# Nanobody design against ATP synthase F1 subunit epsilon

Target, ATP synthase F1 subunit epsilon: MFLEIVTPEKTLYSKEIKYVKVPGSDGQFGVLKDHAPIISTLEKGQIKVVEIDDTEELFDVKGGVIEILKNNIIILLKL

Starting nanobody, numbered sequentially along the chain: EVQVVESGGGLVQPGGSLRLSCAASGFSISGSNAYLGWYRQAPGNQHERVAIILSGGNTLYPDSVKGRFTISRDNAKNTGYLQMNSLKSEDTAVYYCAAYNLDEDVEQYWGQGTQVTVSS

All structures and binding outcomes here are computed predictions, untested by experiment.

## CDR2 and the target's Pro8–Thr11 turn, with CDR3 swaps

Step 1. With Asn58Asp + Glu104Gly present, the binder's hold on the target is predicted to tighten over that of the starting design. In CDR2, Asn58 hydrogen-bonds to the backbone of target Glu9, whereas Asp58 only grazes target Glu9 and Lys10. In CDR3, Glu104 has no lasting contact, but the Gly104 backbone hydrogen-bonds to target Lys78, and binder Val106 settles against target Thr41 and Val65. Glycine's flexibility may let the loop sit closer, though neither swap is tested alone. This variant becomes the template, the design on which further swaps are made.

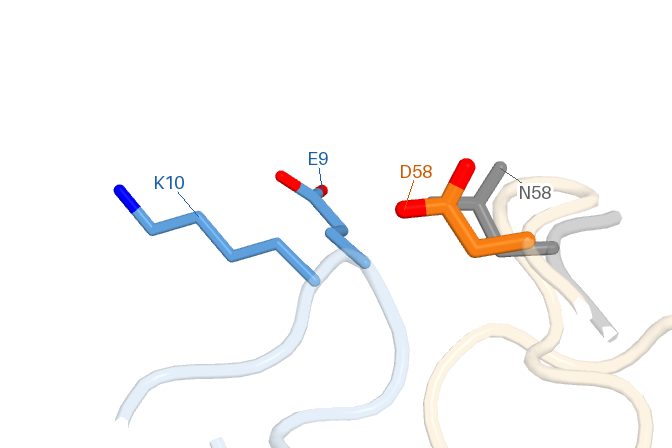
Asn58Asp beside target Glu9 and Lys10, with the old side chain gray, the new one orange and target residues blue. These views use one predicted model apiece and draw its polar contacts as dashes; the text goes by what most predictions agree on, which may be fewer bonds.

Step 2. Swap in Gly56Ser + Asp58Gln and the nanobody ends up a stronger predicted binder than the template. Ser56 keeps glycine's backbone hydrogen bond with target Pro8, and also rests against target Glu9 and bonds to its backbone. The longer, neutral Gln58 reaches target Thr11 with a hydrogen bond. Uncharged polar groups plausibly suit this turn, which offers exposed backbone next to an acidic side chain. Both swaps carry forward, although binder Arg49 loses its salt bridge to target Glu67.

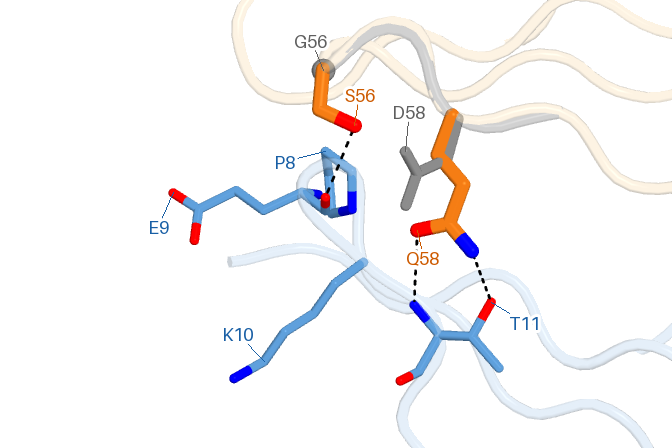
Gly56Ser + Asp58Gln with target Pro8, Glu9, Lys10 and Thr11.

## CDR3 on the target's strands, with CDR2 swaps

Step 3. Leu54Tyr + Tyr100Ile is flagged in the prediction as probably far looser than the template. Tyr54 keeps leucine's contacts with target Val6, Pro8 and Lys10 and adds a hydrogen bond to Thr11. In CDR3, Tyr100 lies against target Val65 and Leu76 and hydrogen-bonds to Glu67. The shorter Ile100 cannot make that bond and only skims the hydrophobic surface, which makes it the likelier cause. Neither swap is kept.

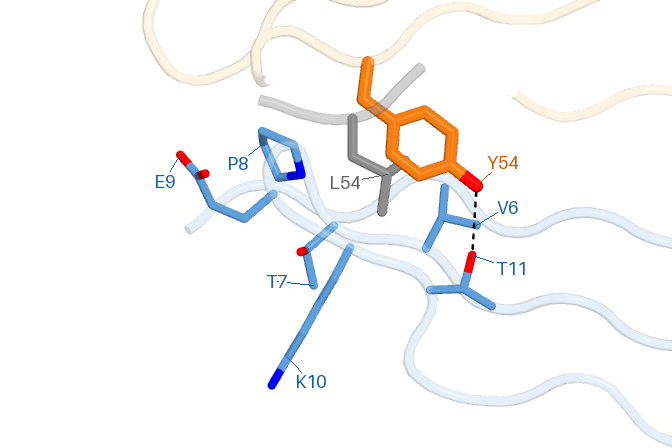
Leu54Tyr with the target stretch from Val6 to Thr11.

Step 4. The variant assessed here is Tyr100Trp + Leu102Trp, and its computed binding is far weaker than the template's. Trp100 still covers target Val65 and Leu76 but makes no hydrogen bond to Glu67. Leu102 sits against target Leu76 and Lys78, while Trp102 keeps Lys78 and trades Leu76 for Gly64 and Val65. Binder Gly104 also loses its bond to target Lys78. The bulky rings may displace the loop, so that added hydrophobic surface comes at the cost of polar contacts.

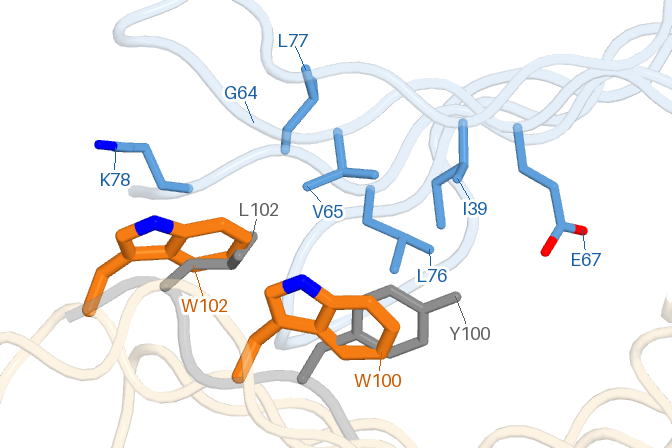
Tyr100Trp + Leu102Trp with target Gly64, Val65, Glu67, Leu76 and Lys78.

Step 5. Next to the template, the Ser56Asp + Val106Leu variant is predicted to bind much worse. Asp56 stays against target Glu9 but loses serine's hydrogen bond to its backbone, and it places one negative charge beside another. Leu106 retains valine's contact with target Val65 but leaves Thr41. Either change could account for the drop.

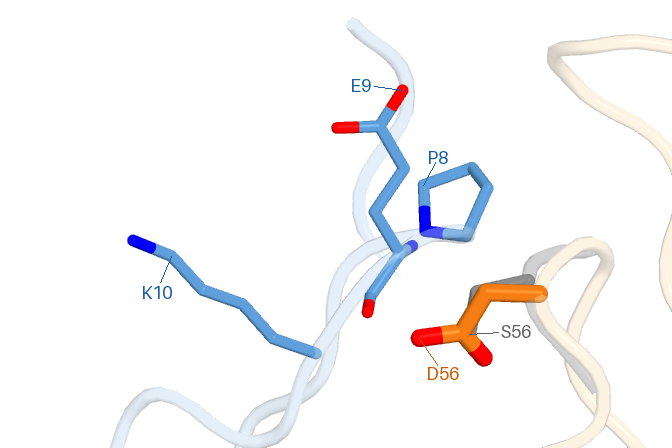
Ser56Asp with target Pro8, Glu9 and Lys10.

Step 6. By the model's reckoning, Leu54Lys + Gln108Val is a far weaker binder than the template. Lys54 gains hydrogen bonds to target Thr11 and the Lys10 backbone, but no longer lies against Lys10 as leucine does. Its neighbor Ser55 loses both its backbone bond and its packing with target Pro8. Gln108 only brushes target Ile39, and Val108 has no lasting contact. A positive charge near target Lys10 may unseat CDR2 despite the new bonds, though an effect of Val108 cannot be excluded.

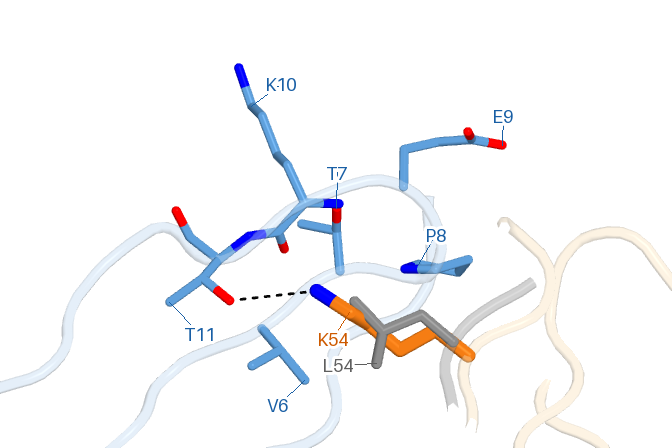
Leu54Lys with target Val6, Pro8, Lys10 and Thr11.

Step 7. With Leu60Arg + Leu102Asp present, the binder's hold is expected to loosen sharply. In the template, Leu60 lightly touches target Glu4, Val6, Thr11 and Ile74, and Leu102 rests on target Leu76 and Lys78. The variant cannot be placed reliably on the target, so its contacts are unknown. Both swaps put charge near hydrophobic surface, where shedding water would be costly. The template remains the step 2 design.

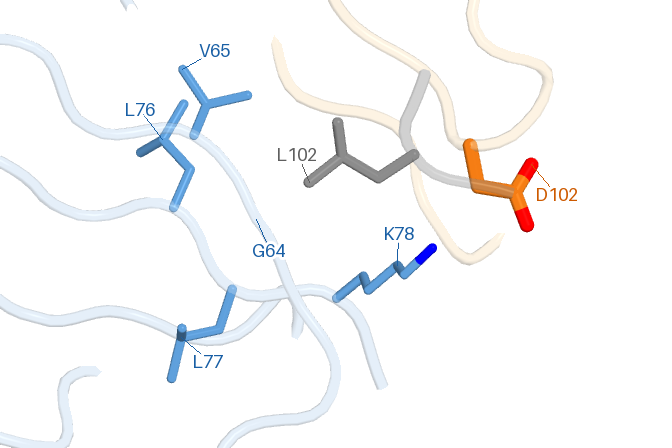
Leu102Asp laid onto the template's pose, with target Val65, Leu76 and Lys78.

## CDR1 and the target's C-terminal end

Step 8. Swap in Asn33Gln + Ala34Val and the nanobody ends up with stronger predicted binding than the template. Gln33 keeps asparagine's hydrogen bond to the backbone of target Leu79, while its packing moves from Lys78 to Pro8 and Leu79. The extra methylene may help it span the turn and the chain's end. Position 34 has no lasting target contact as either residue, so any contribution is presumably indirect. In the framework, Glu48 gains a salt bridge to target Lys70, and Arg49 switches from target Glu4 to Glu67. Both swaps enter the template.

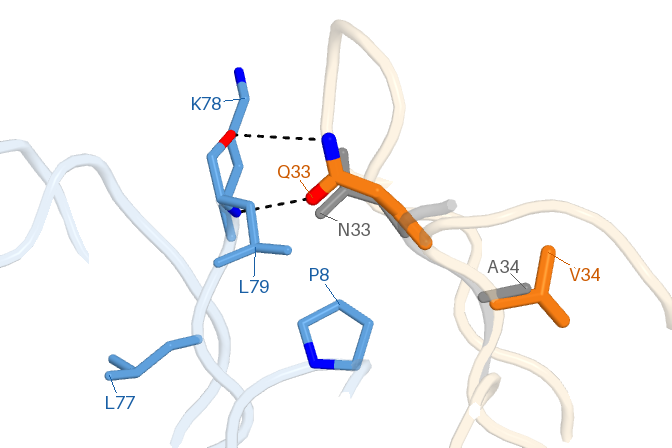
Asn33Gln + Ala34Val with target Pro8, Leu77, Lys78 and Leu79.

Step 9. Gln33Asp + Ser56Gly is flagged by the model as probably looser than the new template. Asp33 still touches target Leu79 and bonds to its backbone, but no longer reaches Pro8. Gly56 keeps the backbone bond with target Pro8 and gives up serine's contacts with Glu9. Each shorter side chain removes something gained earlier, and both may contribute.

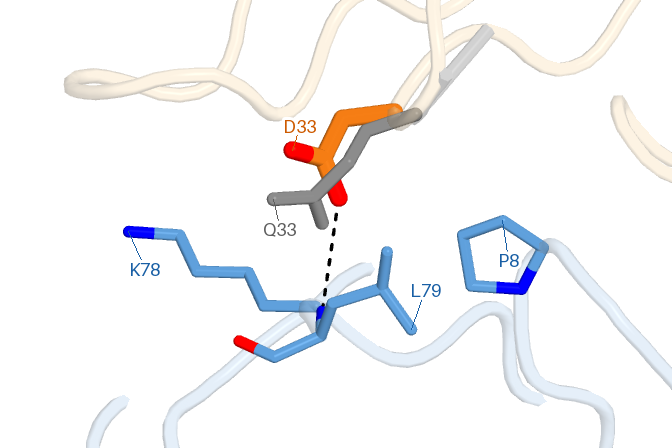
Gln33Asp with target Pro8, Lys78 and Leu79.

## The surface around target Leu76

Step 10. For the Ser56His + Tyr100Val variant, modelled binding is far weaker than that of the template. His56 remains against target Glu9 without serine's bond to its backbone. Tyr100 spans target Ile39, Val65, Glu67 and Leu76, whereas Val100 reaches only Leu76. Isoleucine, tryptophan and valine at binder position 100 all forfeit the hydrogen bond to target Glu67. This suggests that tyrosine's ring and hydroxyl work together, although each replacement comes with another swap.

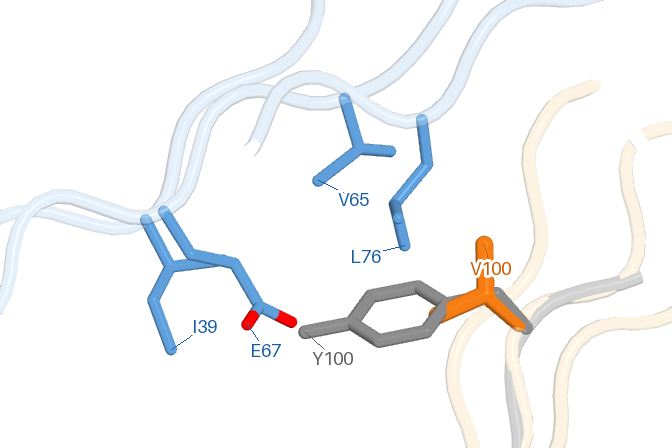
Tyr100Val with target Ile39, Val65, Glu67 and Leu76.

Step 11. Next to the template, Tyr35Phe + Leu102Asp is computed to bind far worse. In CDR1, Tyr35 nestles among target Val6, Thr7, Pro8 and Leu76 and hydrogen-bonds to the backbones of Val6 and Leu77. Phenylalanine lacks its hydroxyl, and Asp102 replaces the hydrophobic side chain lying on target Leu76 and Lys78. No dependable bound arrangement emerges, so contacts cannot show which loss matters.

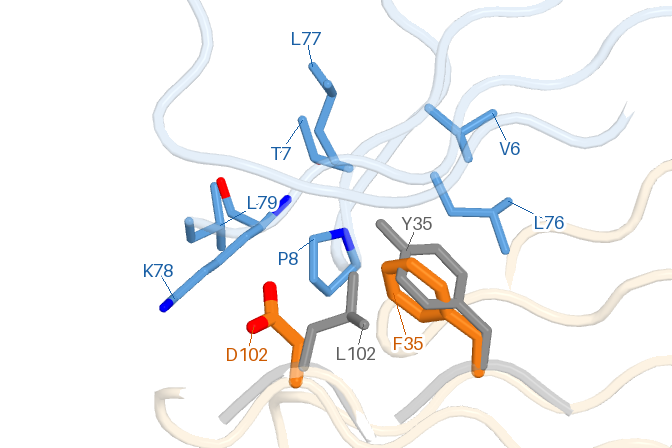
Tyr35Phe + Leu102Asp laid onto the template's pose, with target Val6, Pro8, Leu76, Leu77 and Lys78.

Step 12. By the model's reckoning, Leu54Glu + Leu102Asp is a much weaker binder than the template. Acids replace the leucine on target Val6 and Lys10 and the leucine on target Leu76 and Lys78, and again the binder's placement is uncertain. The nearby lysines might look like salt-bridge partners, but a lysine also has a long hydrocarbon stem, which may be what these leucines use.

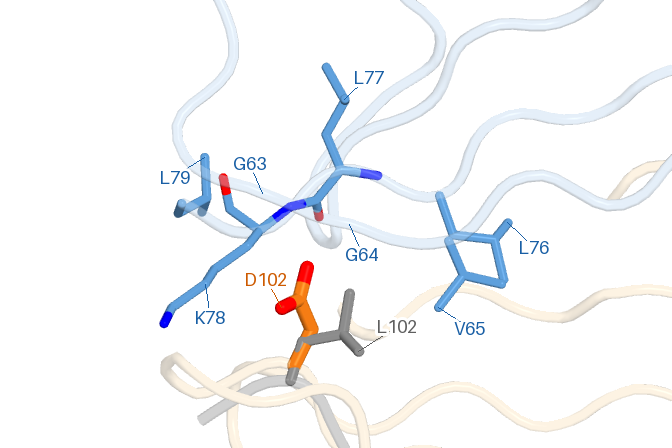
Leu102Asp laid onto the template's pose, with target Gly63 to Val65 and Leu76 to Leu79.

Step 13. With Tyr35Phe + Glu107Gln present, the binder's predicted hold stays about the same. Phe35 loses tyrosine's hydrogen bonds yet keeps its packing against target Val6, Thr7, Pro8 and Leu76. Neither Glu107 nor Gln107 engages the target steadily. The ring therefore seems to matter more than the hydroxyl at binder position 35, which points to Leu102Asp as the main liability in step 11. The template is unchanged.

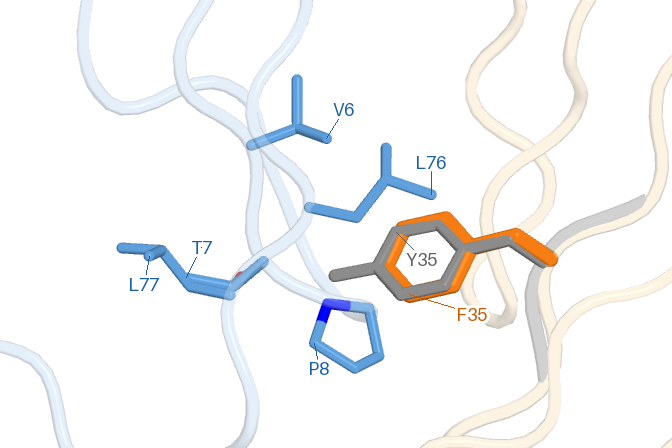
Tyr35Phe with target Val6, Thr7, Pro8, Leu76 and Leu77.

Step 14. Swap in Tyr35Met + Leu102Gly and the nanobody ends up a far weaker binder in the prediction. Met35 touches target Thr7, Pro8 and Leu76 but loses Val6 and the backbone hydrogen bonds. Gly102, with no side chain, leaves target Leu76 and scarcely meets Lys78. Binder Tyr100 also loses its bond to target Glu67, so thinning the packing here may disturb neighboring contacts. The share of each swap is unresolved.

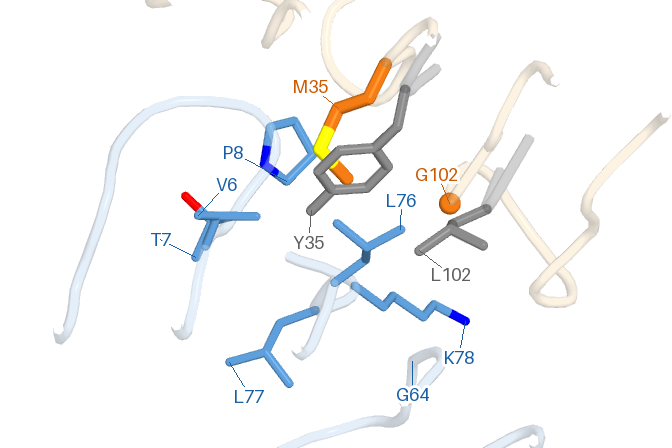
Tyr35Met + Leu102Gly with target Val6, Thr7, Pro8, Leu76 and Lys78.

## The surface around target Val6

Step 15. Ile52Met + Leu54Trp is flagged in the prediction as probably looser than the template. Ile52 covers target Ile74 and Leu76, while Met52 keeps only Leu76. Trp54 stays on target Val6, trades Lys10 for Pro8 and bonds to the Thr7 backbone. As in step 6, binder Ser55 loses its backbone bond and packing with target Pro8, suggesting that the large indole nudges CDR2 out of position.

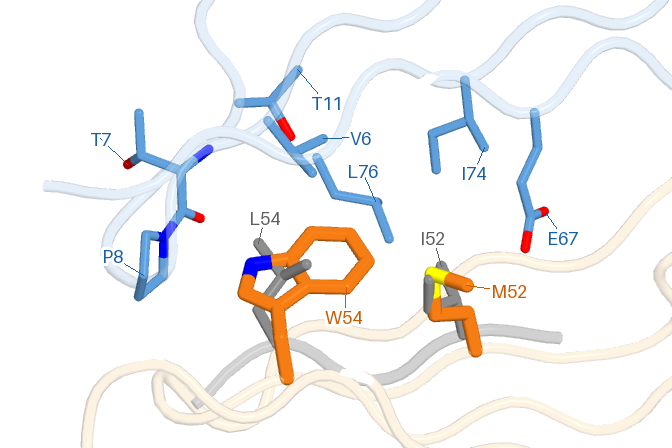
Ile52Met + Leu54Trp with target Val6, Thr7, Pro8, Ile74 and Leu76.

Step 16. The variant assessed here is Tyr35Phe + Leu54Phe, and its computed binding is on par with the template's. Phe35 again preserves the ring's packing without the hydrogen bonds. Phe54 keeps leucine's contacts with target Val6 and Lys10 and adds Pro8. Binder Ser55 stops packing against that proline but retains its backbone bond. A nonpolar ring of moderate size thus appears tolerated at position 54, with no evident gain, and neither swap is adopted.

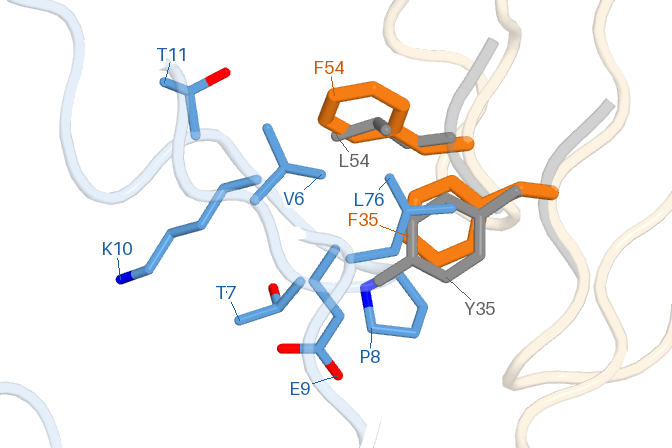
Tyr35Phe + Leu54Phe with target Val6 to Thr11 and Leu76.

## The whole interface

The best design is the step 8 template, which differs from the start by Asn33Gln + Ala34Val + Gly56Ser + Asn58Gln + Glu104Gly. It is predicted to bind far better than the starting nanobody, and its interface is modelled with confidence.

Final sequence: EVQVVESGGGLVQPGGSLRLSCAASGFSISGSQVYLGWYRQAPGNQHERVAIILSSGQTLYPDSVKGRFTISRDNAKNTGYLQMNSLKSEDTAVYYCAAYNLDGDVEQYWGQGTQVTVSS

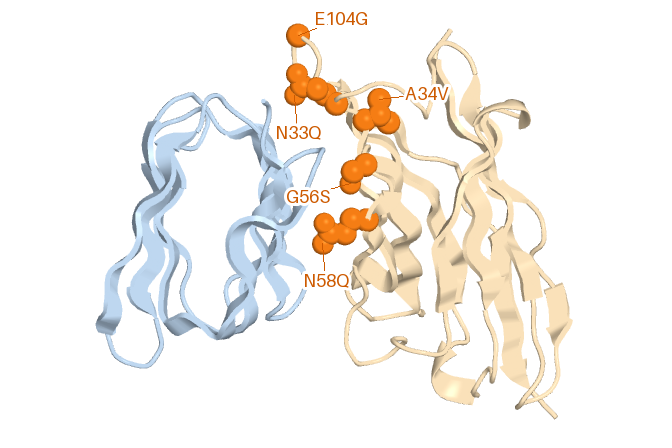
The final complex, with the target pale blue, the binder pale orange and the side chains that differ from the start as orange spheres.

The predictions favor a binder that covers the target's hydrophobic strands with an aromatic ring at position 35 (tyrosine or phenylalanine), isoleucine at 52, leucine or phenylalanine at 54, and leucine at 102. At 100 they favor tyrosine, which both covers that surface and bonds to target Glu67.

Around this core they favor neutral hydrogen-bonding residues: Gln33 for the backbone of target Leu79, Ser56 for that of target Glu9, Gln58 for target Thr11, and a flexible Gly104 whose backbone meets target Lys78. The salt bridges come from framework Glu48 and Arg49, facing target Lys70 and Glu67.

Because the swaps come in pairs, these preferences are inferences. With that caution, the predictions argue against charge at binder positions 54 and 102, aspartate at 33 or 56, tryptophan at 54, 100 or 102, and smaller side chains at 100 or 102. They also disfavor changes that break the backbone bond between binder Ser55 and target Pro8.